Mutating a helical minibinder against a Bacteroidota antioxidant domain protein

The target is a Bacteroidota protein annotated as containing an alkyl hydroperoxide reductase subunit C/thiol specific antioxidant domain. The site was a helical stretch and the loop following it, addressed by two helices of a 67-residue minibinder. All structures and binding effects described here came from prediction, with nothing measured in a laboratory.

Target sequence: MFPLRKIFFFTGIFIAGVCHSAMGQSSLDSVQLKTVKGKLVSYSAVTGGSQLLLICFWSVNSDASIDELNALNTQYAKYKKPLPFTLLGICIDEGNLVSRMRPTALQNNWVFDVYADIDGGLQKQLHFTQPPQAFIVQKGQVVFEQSGFSPGSESYLLSKIQMLAAGRK

Starting binder: MSREEKIAILERIMEILLEKIEKVNQAIIEEKASKNADQEKIKELTKEINELVAKYLEALAKKVALE

The predicted pose of the binder on its target:
Amino acid sequence: MFPLRKIFFFTGIFIAGVCHSAMGQSSLDSVQLKTVKGKLVSYSAVTGGSQLLLICFWSVNSDASIDELNALNTQYAKYKKPLPFTLLGICIDEGNLVSRMRPTALQNNWVFDVYADIDGGLQKQLHFTQPPQAFIVQKGQVVFEQSGFSPGSESYLLSKIQMLAAGRK
Amino acid sequence: MSREEKIAILERIMEILLEKIEKVNQAIIEEKASKNADQEKIKELTKEINELVAKYLEALAKKVALE
């Protein structure tokens, strides 16, 4: 009587899940971002002290990524301090398009902070190709991701991160 | 006027416009958060920020053409 097949399935699934948890924390900390005033700051300086993050990648030329952030902003602007999580908008644009980051955020009345991933360091480490792309980071680990946007899909992101903020898994 | 001097002027114009855009954006956020939010004031401020952003993008396009 060998439950070898059951052990093999549980072991394989468990190992894969643990491996994802380990990569998200230390590989991101030294990535350099650009502030709206053009100053370089590290990812760890931006995210330090935040236990729960919703990180959304966007471009000034991606209407879908701006629509996602607009939909999230509608709910995020209603939260009272202390905020249940930190929302960050990471602009993937380079060169002269980076100069459009701040006026775009202001014109859309975003109440969350934006930064530019000027060398693609976060994009490389998080292994995605196109905005919109969202990640939920809990205690430095990526615990959820969502690619693309359609109207209403922001509710799924919000439901997931609200469960995590309440201590659910 | 030199190319570099024209670029520096455009960068200063863009800085001034961003400061104005920031102030109008703050006014919009504050009005939306008030109990007595004046929708006509929000509409007028939204028109103002859109015009300022258009001027910023025009200045940026001129700067890019010189670079």

On the target, N96, S99, R100, R102, P103, L106 and Q107 were helical, while N109 and V111 lay in the loop. Each trial made a mutation in the running best, initially the starting binder, and was compared with it.

The first trial, L60F in the binder's second helix, made predicted affinity much lower. Leucine had rested against target S99 and R100, whereas the phenylalanine variant could not be placed reliably. The rigid ring may have been too bulky for that spot.

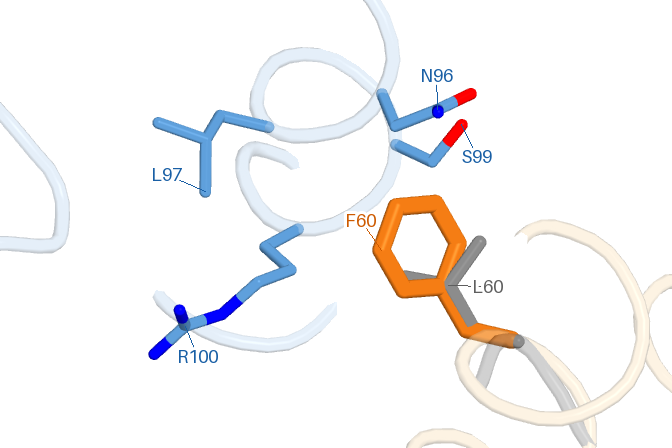
L60F overlaid on the earlier pose near target N96, L97, S99 and R100, with the old side chain gray, the new one orange and target residues blue. Here and below, any dashes link polar atoms that lie close in one sampled model; some don't hold up in repeat predictions, and the text doesn't count them.

With L57A, also in the second helix, the modelled interaction got much weaker. Leucine had lain against target R100, and no dependable binding arrangement emerged with alanine. Arginine has a hydrocarbon stem beneath its charged tip, which a lone methyl group probably could not reach.

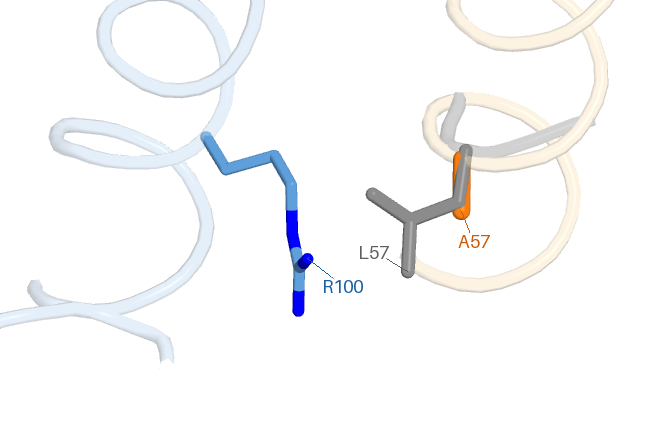
L57A overlaid on the earlier pose, beside target R100.

L18F, in the first helix, lowered predicted affinity sharply. The leucine had touched target R102 and P103, but the variant's position was uncertain. A flat aromatic ring presumably fitted that surface poorly despite being hydrophobic.

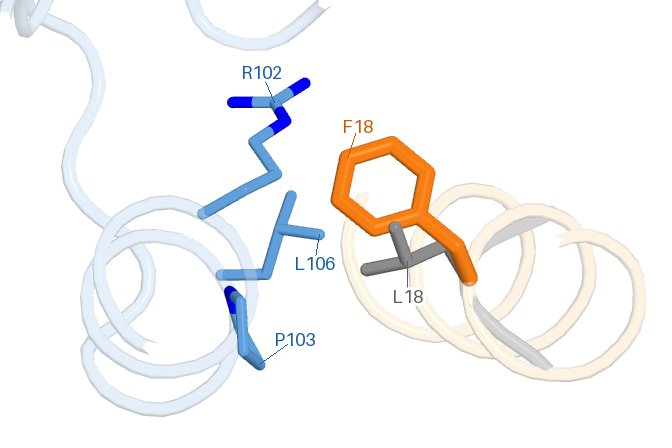
L18F overlaid on the earlier pose, with target R102, P103 and L106.

E67Q made the modelled interaction stronger and became the running best. This C-terminal binder residue only grazed target N96, both before and after. The mutation removed a negative charge while keeping a similar shape, but the contacts did not explain the gain.

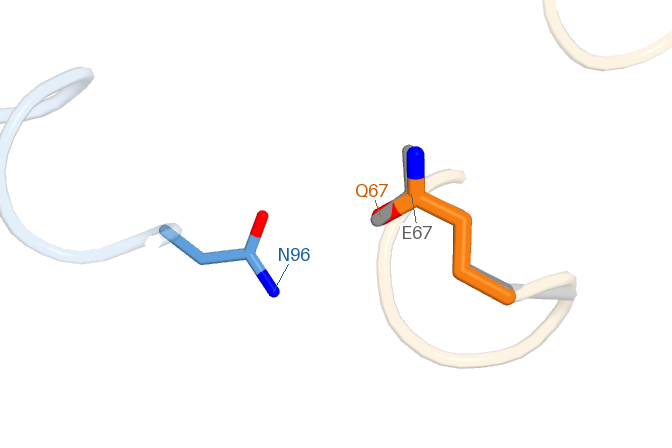
E67Q beside target N96.

S2T left predicted affinity essentially unchanged and was not kept. Neither serine nor threonine made lasting contact with the target from this position at the binder's N-terminus.

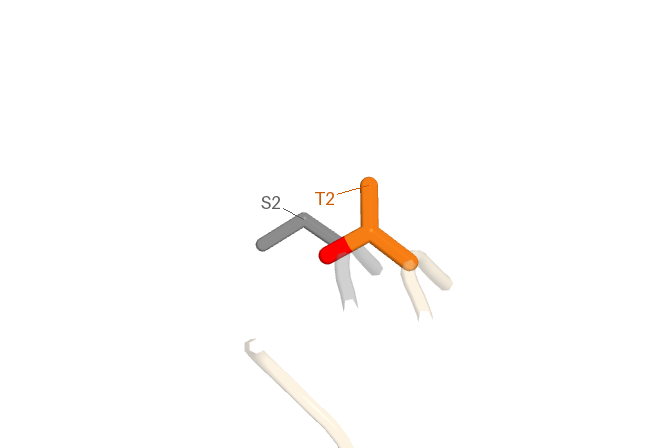
S2T, with no target residue near enough to draw.

L60F was tried again, now alongside Q67, and predicted affinity was far lower. The ring met target N96, L97 and R100 in place of leucine's S99 and R100. Binder Q67 gained a hydrogen bond to N96, but binder V53 lost contact with target P103, and binder Y56 stopped packing against target S99. The larger side chain seemed to unsettle the rest of its helix.

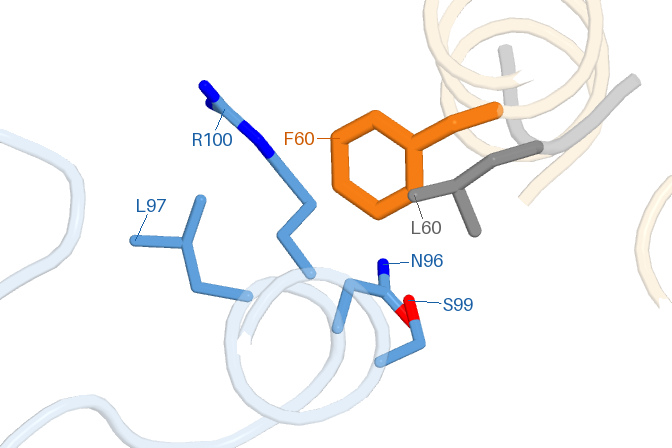
L60F with target N96, L97, S99 and R100.

V53E, in the second helix, made the modelled interaction much weaker. Valine had nestled against target P103 and Q107, and the glutamate variant had no trustworthy placement. Burying a charge beside a nonpolar proline ring was probably costly.

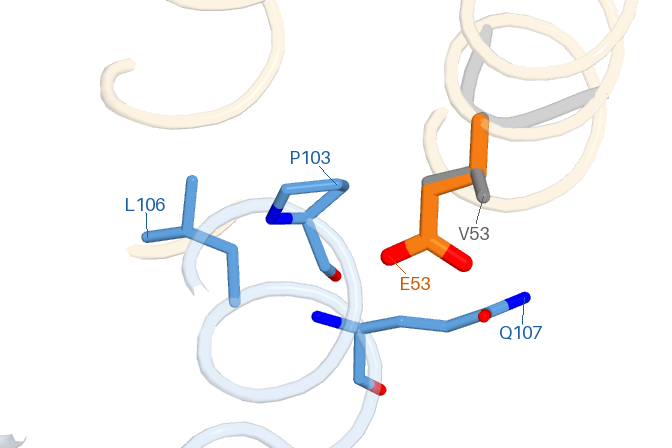
V53E overlaid on the earlier pose, with target P103, L106 and Q107.

Predicted affinity fell steeply with I21Y in the first helix. Isoleucine had made a hydrophobic contact with target L106, while tyrosine left the complex poorly defined. Either the ring's bulk or its polar hydroxyl could have been responsible.

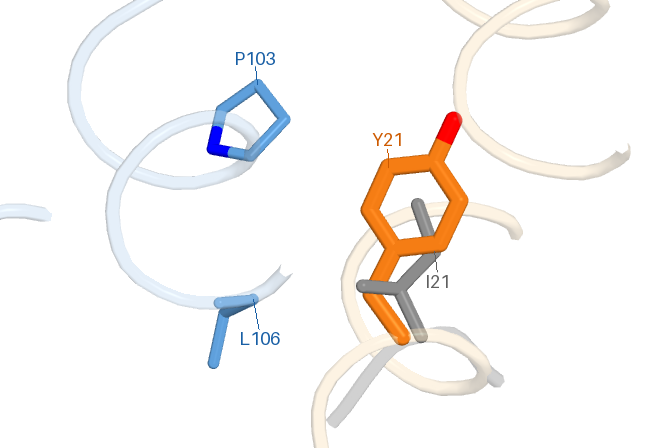
I21Y overlaid on the earlier pose, near target P103 and L106.

K35A made no appreciable difference to the modelled interaction and was set aside. This binder loop position had no persistent target contact with either residue, so the lysine's charge apparently contributed little.

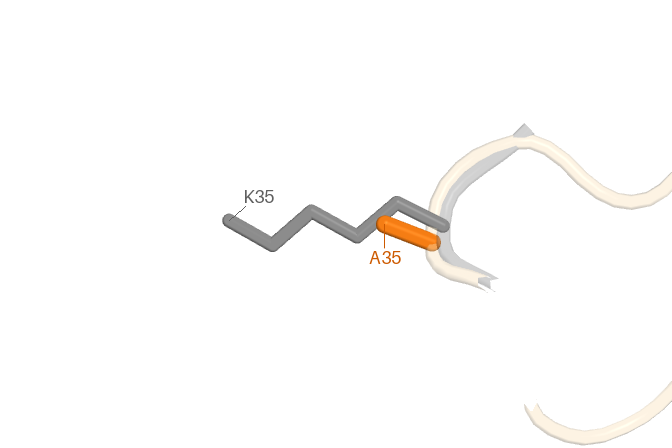
K35A, with no target residue close enough to show.

Y56F, in the second helix, gave lower predicted affinity. Tyrosine had touched target S99 and P103 and hydrogen bonded to the S99 backbone. Phenylalanine retained only the P103 contact, and binder V53 also lost touch with that proline. Since the two side chains differ only by a hydroxyl, that group probably helped anchor the helix.

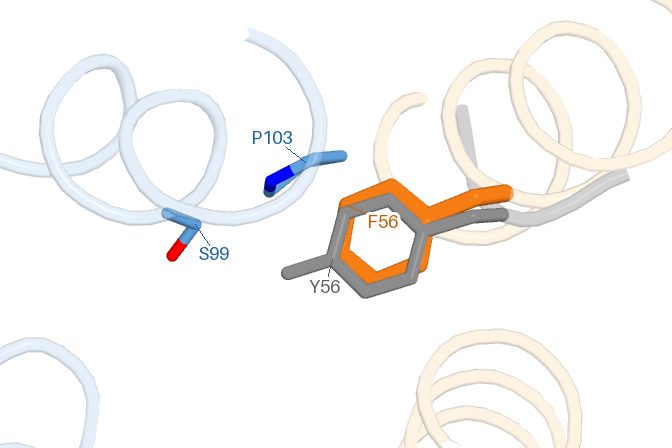
Y56F beside target S99 and P103.

With L18V, the modelled interaction got far weaker. Leucine's contacts with target R102 and P103 gave way to an uncertain binding arrangement. Valine is shorter and less comfortable in a helix. Together with L18F, this suggested that the position needed leucine's particular size and shape.

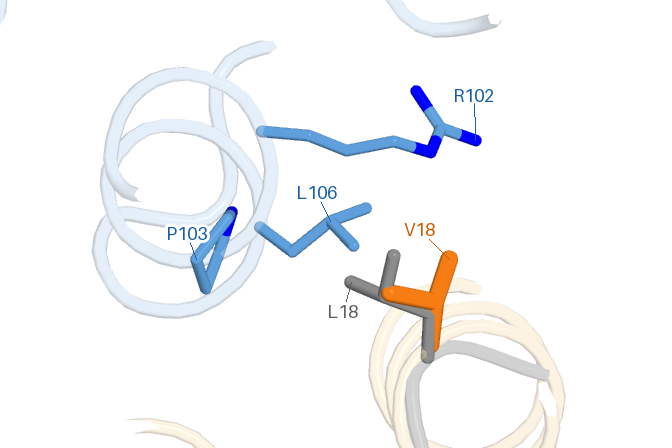
L18V overlaid on the earlier pose, with target R102, P103 and L106.

I21F brought a large drop in predicted affinity. Where isoleucine had sat against target L106, phenylalanine yielded no convincing complex. Because it lacks tyrosine's hydroxyl, the ring itself looked like the problem in both variants.

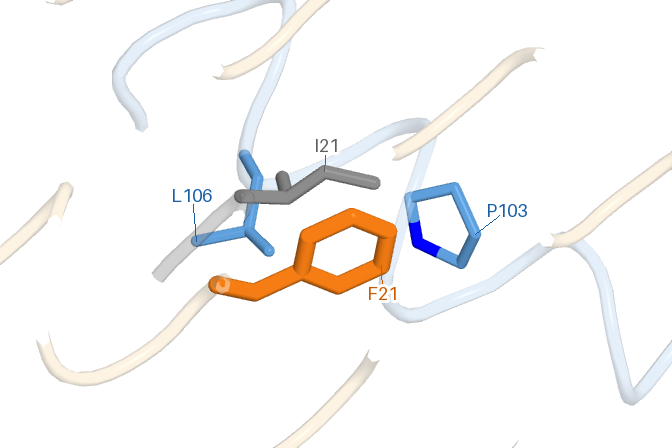
I21F near target P103 and L106.

I28Y, in the first helix, made the modelled interaction much weaker. Isoleucine had only brushed target N109, whereas tyrosine pressed against it. Binder N25 also gained a hydrogen bond to the target L106 backbone, and binder I49 met target Q107. These added contacts left the loss unexplained, a reminder that a busier interface need not be predicted to bind better.

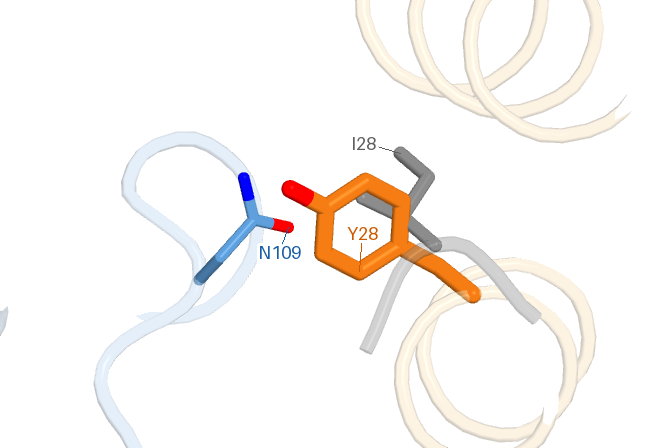
I28Y beside target N109.

For N50E, in the second helix, predicted affinity was much lower. Asparagine had hydrogen bonded to target Q107, which glutamate scarcely contacted. Glutamate is longer, charged and unable to donate a hydrogen bond, any of which might have spoiled the amide pairing.

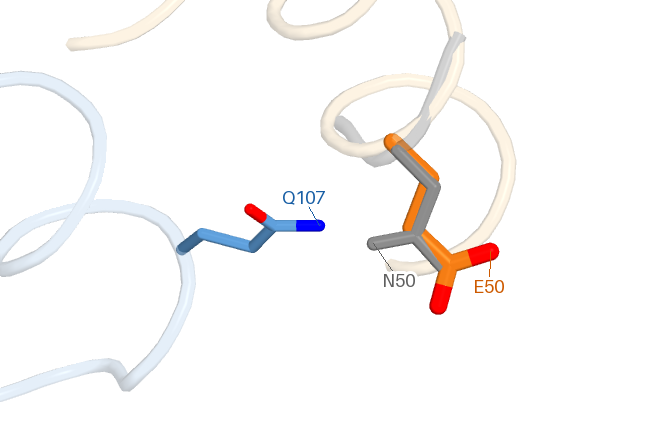
N50E beside target Q107.

I21M gave higher predicted affinity and joined E67Q in the running best. Methionine kept isoleucine's contact with target L106 and reached P103 as well, although binder V53 lost its own P103 contact. A flexible, unbranched side chain plausibly settled into space that could not accommodate the rings.

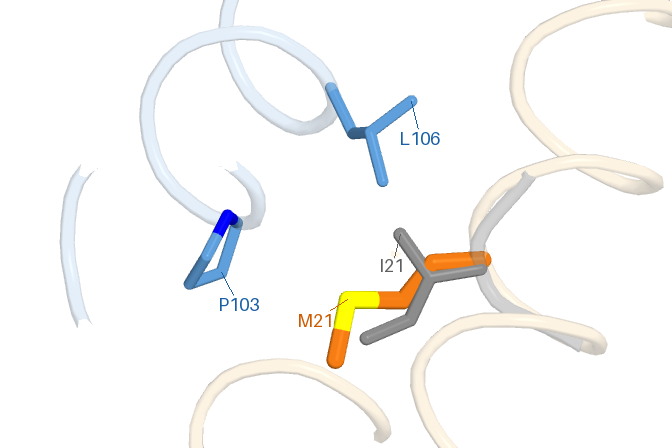
I21M with target P103 and L106.

M21L left the modelled interaction about as strong, so methionine stayed. Leucine touched target P103 and L106 only lightly, and binder I49 lost contact with L106. Methionine's closer packing was therefore unlikely to be the whole story. Both residues suit a helix better than isoleucine, which may also have mattered.

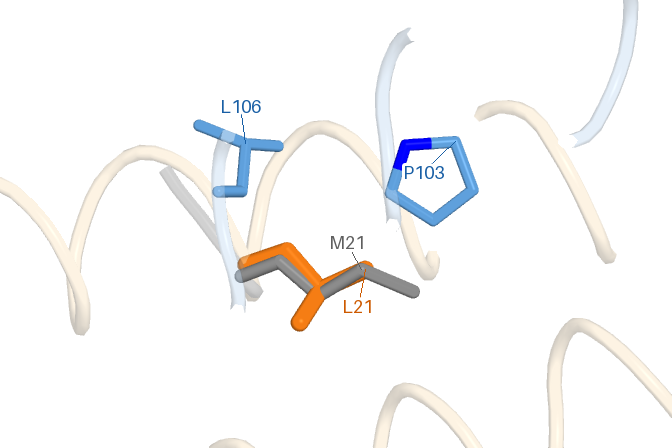
M21L with target P103 and L106.

L60R made the modelled interaction weaker, though less drastically than phenylalanine had. Arginine kept the contact with target R100 and hydrogen bonded to S99 and to N96, including its backbone. However, binder Y56 again stopped packing against S99. Both larger replacements thus seemed to disturb the neighboring tyrosine, and arginine also brought a positive charge near R100.

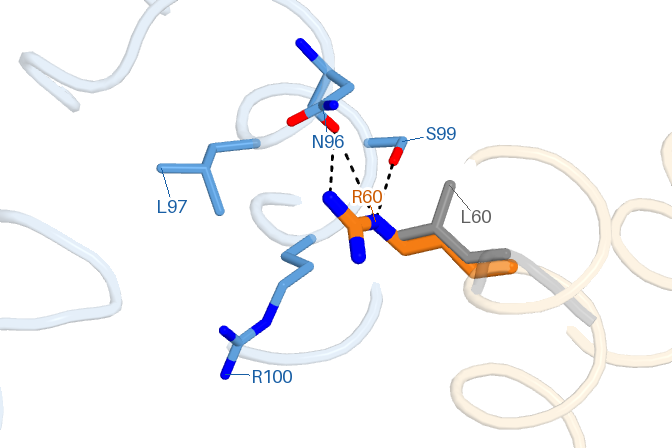
L60R with target N96, L97, S99 and R100.

With K32L, in the first helix, predicted affinity held about level, and the mutation was not adopted. Lysine had hydrogen bonded to target N109, while leucine made no consistent contact. That bond appeared dispensable, perhaps because water competes well at the edge of an interface.

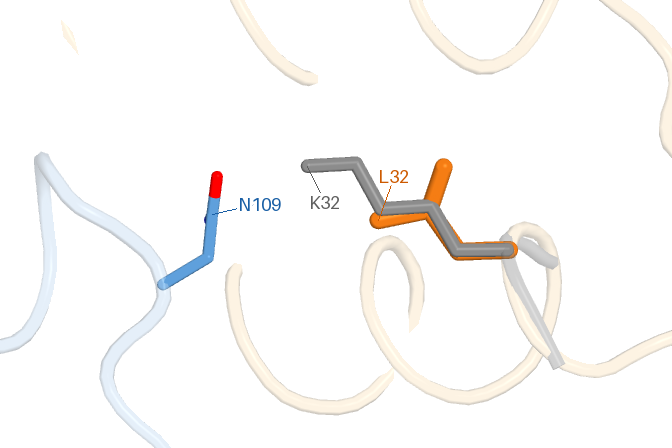
K32L near target N109.

The best design overall carried I21M and E67Q. Its predicted affinity was higher than the starting binder's, and its interface was modelled with confidence.

Final binder: MSREEKIAILERIMEILLEKMEKVNQAIIEEKASKNADQEKIKELTKEINELVAKYLEALAKKVALQ

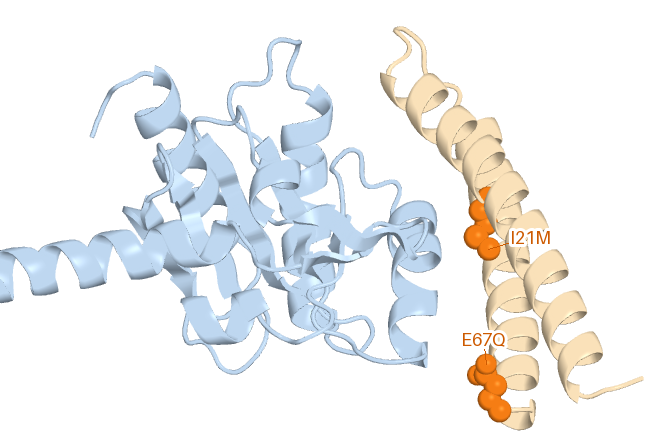
The final complex, with the target pale blue, the binder pale orange and the side chains that differ from the start as orange spheres.

For this target, the predictions favored closely fitted, nonaromatic hydrophobic side chains along the target helix. On the binder, that meant L18 against R102 and P103, methionine or leucine at 21 by P103 and L106, V53 by Q107, L57 against R100, and L60 against S99 and R100. They also favored binder Y56, with its hydroxyl for the target S99 backbone, and binder N50 as an amide partner for target Q107. Glutamine was preferred to glutamate at binder position 67, for unclear reasons.

The final model also had binder E22 in a salt bridge with target R102, binder N25 hydrogen bonded to target N109, and binder I29, I49 and V64 against target V111, L106 and N96, respectively. None of these was mutated, so their importance remained untested. Binder positions 2, 32 and 35 tolerated the substitutions tried.

The changes to avoid in the binder, according to the predictions, were aromatic rings at 18, 21, 28 and 60, smaller side chains at 18 and 57, glutamate at 50 and 53, arginine at 60, and loss of the hydroxyl at 56.